Tuning a minibinder against a Propionispora anti-sigma factor antagonist

A lone histidine sits in a loop at a binding site otherwise built from helices, where hydrophobic side chains lie between charged ones. The site belongs to an anti-sigma factor antagonist from Propionispora, possibly just one domain of it, and the binder is a helical miniprotein of 81 residues. Every structure and outcome here is computed, and nothing rests on a binding measurement.

Target sequence: MNSESGVLLLDRQIEVQQERILVELKGCMYEDHAALLGQELSNYVSRGYNTYIIDMSSLDYIDSSGIGVLMAINKLSQRSGGSVTLQGLKGTVRELFEITHLNKVFKLQQVSC

Starting binder: SLREVRRVLESAEREFRKALALAPEELEDAVEILDDNAEEIKEEYARYGQGNERAFRRAMEGIRVLRDTLRVYYKKFKALQ

Co-folded model of the target and the binder:
Amino acid sequence: MNSESGVLLLDRQIEVQQERILVELKGCMYEDHAALLGQELSNYVSRGYNTYIIDMSSLDYIDSSGIGVLMAINKLSQRSGGSVTLQGLKGTVRELFEITHLNKVFKLQQVSC
Amino acid sequence: SLREVRRVLESAEREFRKALALAPEELEDAVEILDDNAEEIKEEYARYGQGNERAFRRAMEGIRVLRDTLRVYYKKFKALQ
Repeated sequence: MNSESGVLLLDRQIEVQQERILVELKGCMYEDHAALLGQELSNYVSRGYNTYIIDMSSLDYIDSSGIGVLMAINKLSQRSGGSVTLQGLKGTVRELFEITHLNKVFKLQQVSC
Repeated sequence: SLREVRRVLESAEREFRKALALAPEELEDAVEILDDNAEEIKEEYARYGQGNERAFRRAMEGIRVLRDTLRVYYKKFKALQ
């Protein structure tokens, strides 16, 4: 059940570009949001998509539930010869990945022009 | 002392990455190691934490995140089987 307007919302968009799945995350990701994203992405995995780009440049917060889901998708992707790439880590989320060295678990892509 | 905290964090990250390759039934062993790492940080804080509270708090957060992430990963990976 989504929260009512204006409170700790996650806005997620998923696009298929050729054989890649592009995911945009905006706002804050908590357990309920992570579970829904996990179901959505696992459906793409079962349909044979193995390459995922997660744009986190507008993501202000993520907890262990969200990270755990991304790792599960990353593991399934790697079994099929693909991977999950994260881009746009910022602020507190970036600090969390640096402290935990989670940036070594995922492929990272610097988003710059 | 902060050097020791950093070493424990790096050890925890290494154990976390190794655990991702383990069979599900072996995952609790990795969680126990991370819990031991957390206890080691708590002991360092008790001895040397005055004036360094932010660094110790960040280290504890890091280990807690790794441990909790491992449990979520295990649960989600099992559910996807």

That histidine is the target's H101. At the outset, the binder's first helix meets it through E13, while F16 and L20 lean on target M71. The third helix runs from R58, salt-bridged to target E95, to F77 and L80, beside target L76. A script picks the mutations, and each trial is compared with the parent sequence, meaning the best design so far.

Trial 1 combines V65D and F77V and is predicted to be strongly deleterious. In the parent sequence, binder V65 rests on target L96 and T100, and F77 covers target K75, L76 and R79. The variant has no reliable pose. A carboxylate on a greasy patch and the loss of a broad ring are both plausible causes.

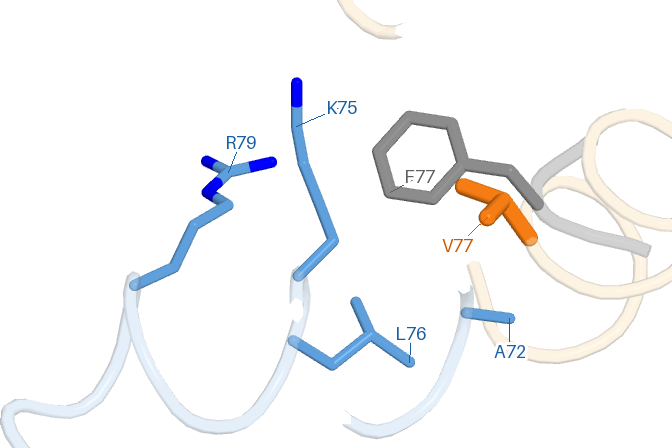
F77V beside target A72, K75, L76 and R79, with the old side chain gray, the new one orange and target residues blue. Only one of the repeated predictions is pictured each time, with dashes for its possible hydrogen bonds; the text counts only contacts that most of the models share.

Trial 2, E61P with L66I, comes out far behind in the prediction. Binder E61 only grazes target L96, and L66 lies against target T100; after mutation, no dependable complex emerges. Proline lacks the amide hydrogen a helix needs, so I suspect damage to the third helix, though the branched isoleucine may contribute.

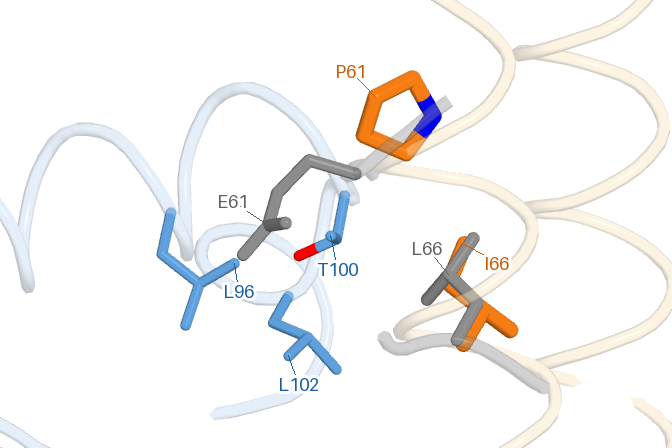
L66I and E61P near target L96, T100 and L102.

Trial 3 pairs N52S with Y73F, and this design comes out ahead in the prediction. Binder loop position 52 makes no lasting target contact either way. F73 keeps the tyrosine's contacts with target M71, A72 and K75, so the hydroxyl looks dispensable. The pose shifts: binder E13 and F16 let go, while E26 gains packing and a backbone hydrogen bond with target K75 and a salt bridge to R79. Neither mutation can be credited alone, and both enter the parent sequence.

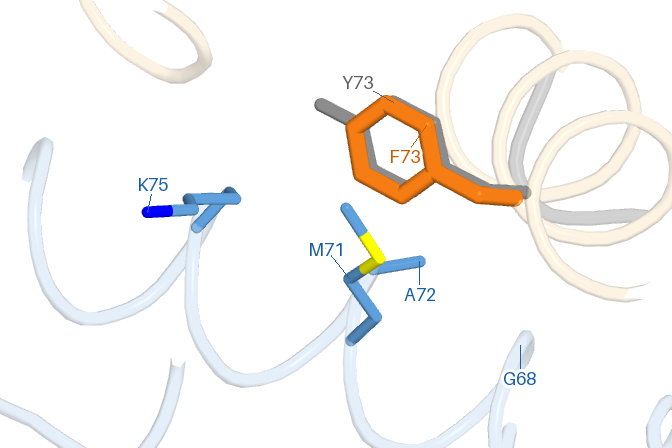
Y73F among target G68, M71, A72 and K75.

In trial 4, T69L plus F77E is predicted to be severely deleterious. Binder T69 had fitted against target I67 and L102, and F77 against A72, K75, L76 and R79, but the variant cannot be placed with confidence. Leucine may crowd the first spot, and glutamate, despite the positive charges nearby, offers little of the ring's packing surface.

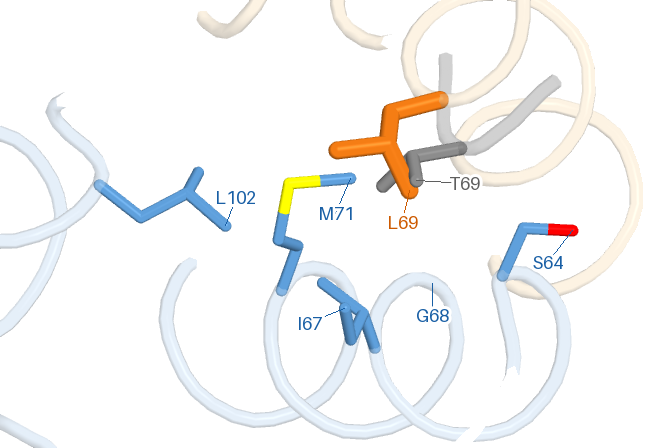
T69L with target S64, I67, G68, M71 and L102.

Trial 5 makes T69Q alone, and it falls far behind in the prediction. The threonine's fit against target I67 and L102 gives way to an undefined pose. Since glutamine is polar, leucine is greasy and both are longer than threonine, limited room is the simplest inference.

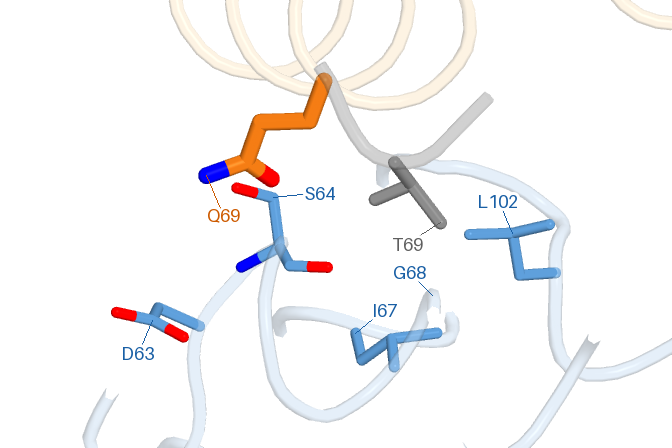
T69Q, laid onto the earlier design's pose, with target D63, S64, I67, G68 and L102.

For trial 6, E61F and D68F together are predicted to be highly deleterious. Binder E61 touches target I99 in the parent sequence, and D68 just brushes target S64. With two rings in their place, no convincing pose appears. The added bulk may keep the helix from seating, though either ring could be responsible.

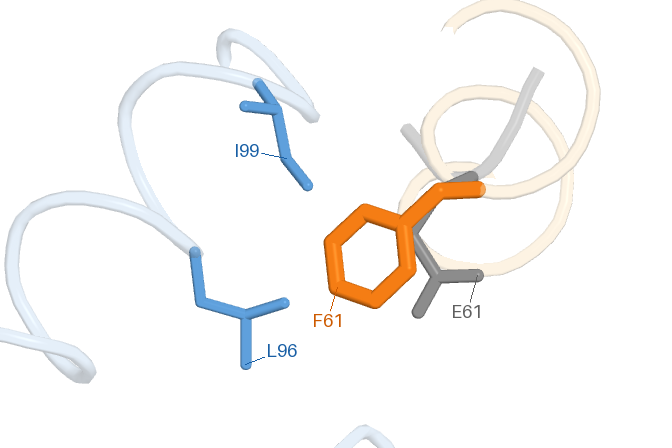
E61F, laid onto the earlier design's pose, near target L96 and I99.

Trial 7, N37K with R58N, is predicted to be neutral. On the binder's second helix, position 37 loses its hydrogen bond to the backbone of target T100. N58 gives up the salt bridge to target E95 and hardly reaches I99. The pose shifts, trading binder E26's contacts for the earlier ones of E13 and F16, which may offset the losses. The parent sequence stays.

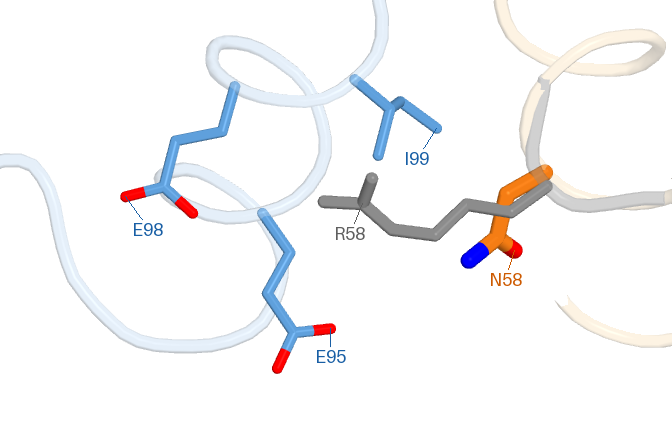
R58N near target E95, E98 and I99.

Trial 8 brings D68H and F77Y and comes out behind in the prediction. Locally it looks attractive: binder H68 hydrogen-bonds to target S64, and Y77 keeps most of the ring's packing while adding a hydrogen bond to target R79. But the pose moves, and although binder E13 regains target H101, E26 loses K75 and R79. The new bonds apparently do not pay for the rearrangement.

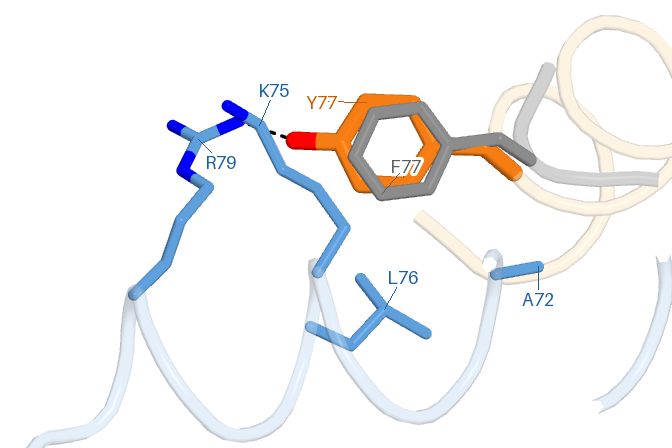
F77Y beside target A72, K75, L76 and R79.

In trial 9, E61L and V72N are predicted to be neutral as a pair. Binder L61 loses touch with target I99. N72 exchanges the valine's packing on target S65 and G68 for packing on S64 and S65 and a hydrogen bond to S64, a reasonable use of an amide beside serines. Again binder E13 and F16 return as E26 leaves. Neither mutation is kept.

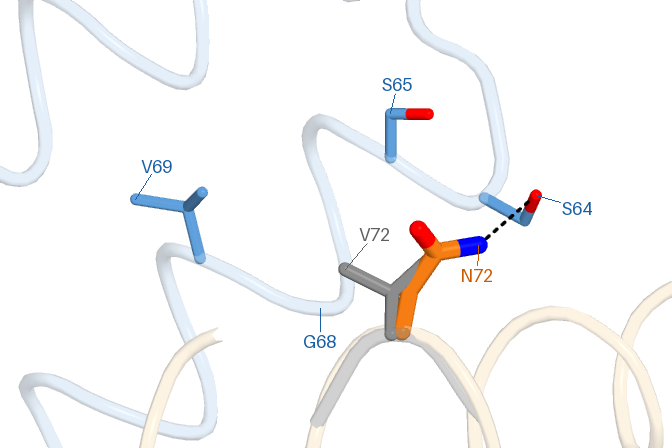
V72N with target S64, S65, G68 and V69.

Trial 10 tests R58H by itself, and it is predicted to be strongly deleterious. The arginine had bridged to target E95 and lain along I99; with histidine there is no trustworthy pose. Losing the bridge cannot be the whole story, since R58N was tolerated alongside N37K. The ring may fit poorly, but the contacts do not settle this.

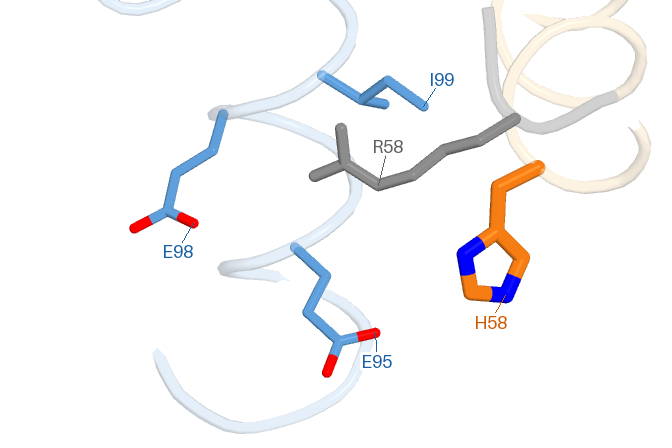
R58H near target E95, E98 and I99.

Trial 11, E26K with L70K, lands far behind in the prediction. Binder loop residue E26 had engaged target K75 and R79, whereas L70 only skimmed target M71. The variant finds no clear placement. K26 would face like charges, and K70 may disturb the binder's own hydrophobic packing.

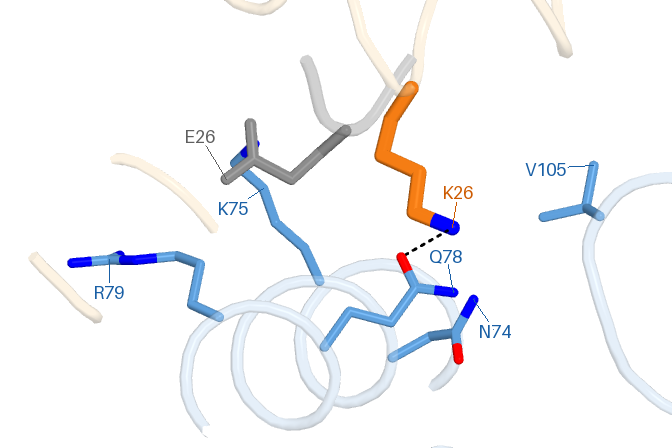
E26K with target N74, K75, Q78, R79 and V105.

Trial 12 joins E26K to L80A and is also predicted to be heavily deleterious. Binder K26 holds neither target K75 nor R79, and A80 keeps target L76 but no longer reaches S42. Binder I33, E40 and E61 lose contacts too, while L66 and T69 gain some. Trials 7 and 9 shed E26's contacts at no net cost, so repulsion from the lysine is a likelier explanation than lost bonds alone, although E26K is never tested singly.

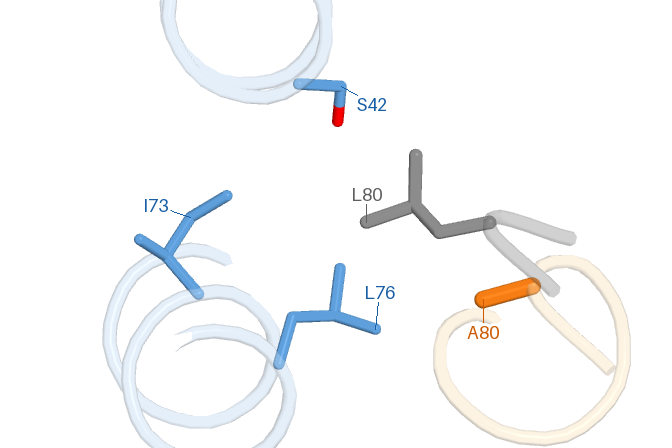
L80A near target S42, I73 and L76.

With D29E alone, trial 13 is predicted to be beneficial. The aspartate on the binder's second helix had no persistent target contact, but glutamate, one methylene longer, forms a salt bridge with target K75. Further along, binder E40 gains a salt bridge to target K104 and N37 a hydrogen bond to the H101 backbone, while I33 and E26 lose some packing. The extra reach probably drives the gain, and E29 joins the parent sequence.

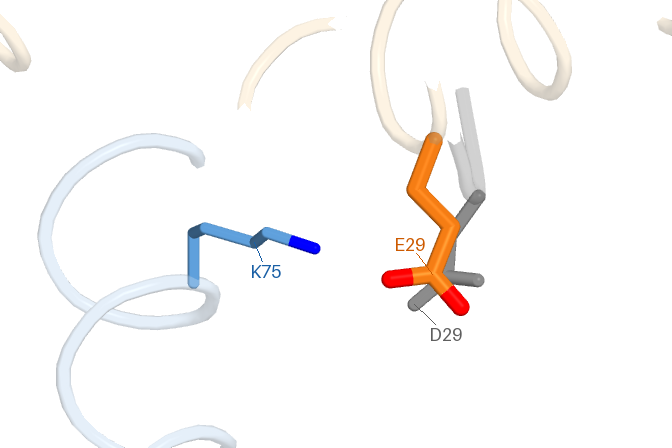
D29E and target K75, with the old binder laid onto the new pose.

Trial 14, E39R with K42Y, comes out ahead in the prediction. Neither of these second-helix positions engages the target before or after, and the only gain is binder L27 settling against target K75. The contacts do not really explain the result; an effect on the binder's own fold is possible. Both mutations are carried forward.

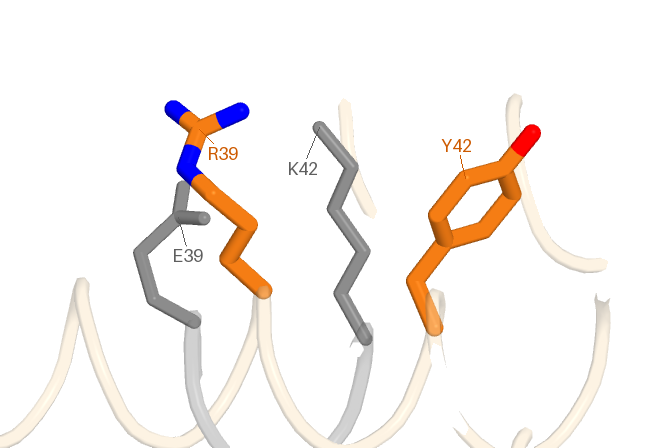
E39R and K42Y, with no target residue close enough to be drawn.

In trial 15, E32Y and E61K are predicted to be beneficial. Binder position 32 stays off the target, and K61 lies on target I99 as the glutamate did. A positive charge may suit the neighborhood of target E95, though no new salt bridge appears and the two mutations are not separated. Binder E26 swaps its polar bonds for packing on target L76 and R79, and L27 moves from target K75 to A72. This becomes the parent sequence.

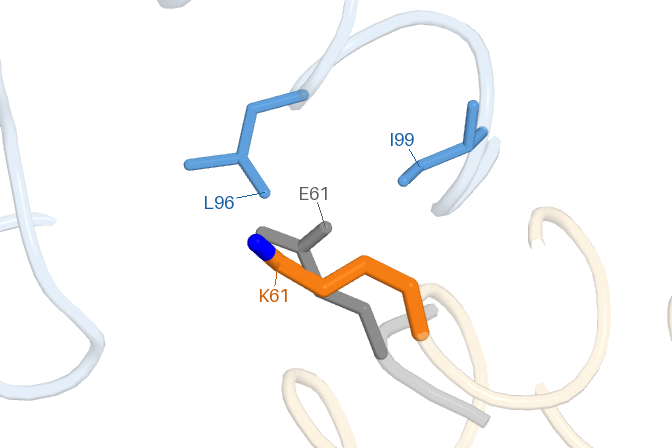
E61K beside target L96 and I99.

Trial 16 introduces V65I and L66K, which come out far behind in the prediction. Binder I65 still covers target L96 and T100 but loses the backbone hydrogen bond with S64, and K66 keeps target T100 while losing L102. The pose shifts, costing binder E26, L27 and E29 packing contacts. A charge replacing leucine on a hydrophobic patch is my main suspect, but the larger isoleucine may share the blame.

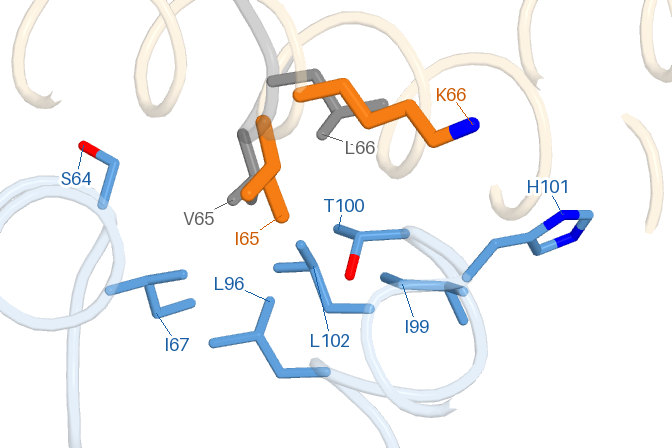
V65I and L66K among target S64, I67, L96, I99, T100, H101 and L102.

The best design overall is the one from trial 15, carrying D29E, E32Y, E39R, K42Y, N52S, E61K and Y73F. It comes out far ahead of the start in the prediction, with a confidently modelled interface formed by the second and third helices and the loop holding E26 and L27.

Final binder: SLREVRRVLESAEREFRKALALAPEELEEAVYILDDNAREIYEEYARYGQGSERAFRRAMKGIRVLRDTLRVFYKKFKALQ

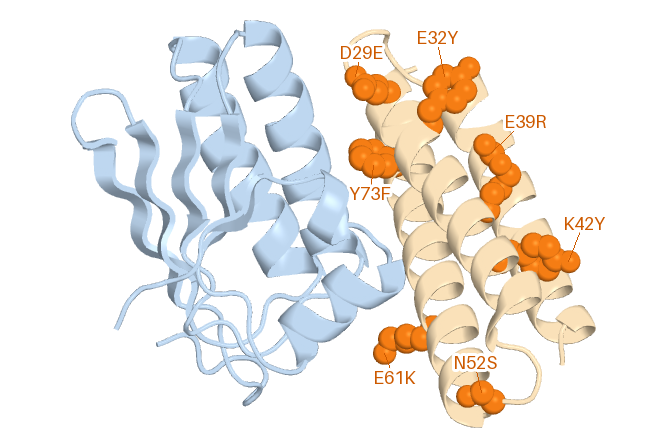
The final complex, with the target pale blue, the binder pale orange and side chains that differ from the start as orange spheres.

For this target, the predictions favor an uncharged, closely fitted center. Binder V65 and L66 cover target L96, T100 and L102, while I33 and L34 meet target M71. Position 69 appears to need a small residue such as threonine, which ends up hydrogen-bonded to target S64, and F73 lies over target G68. Phenylalanine is also the safest choice at binder position 77, although it makes no steady contact in the final model and was never mutated alone.

Around that center, they favor complementary charges with enough reach: binder E29 for target K75, E40 for K104 and R58 for E95, with K61 along I99. Binder E40 and E44 hydrogen-bond to target H101, and N37 to the backbone of T100. On the binder, the things to avoid are lysine at 26, charges at 65 or 66, longer side chains at 69, histidine at 58, proline within the third helix, and paired rings at 61 and 68. Apart from T69Q and R58H, these warnings come from paired mutations and are correspondingly less certain.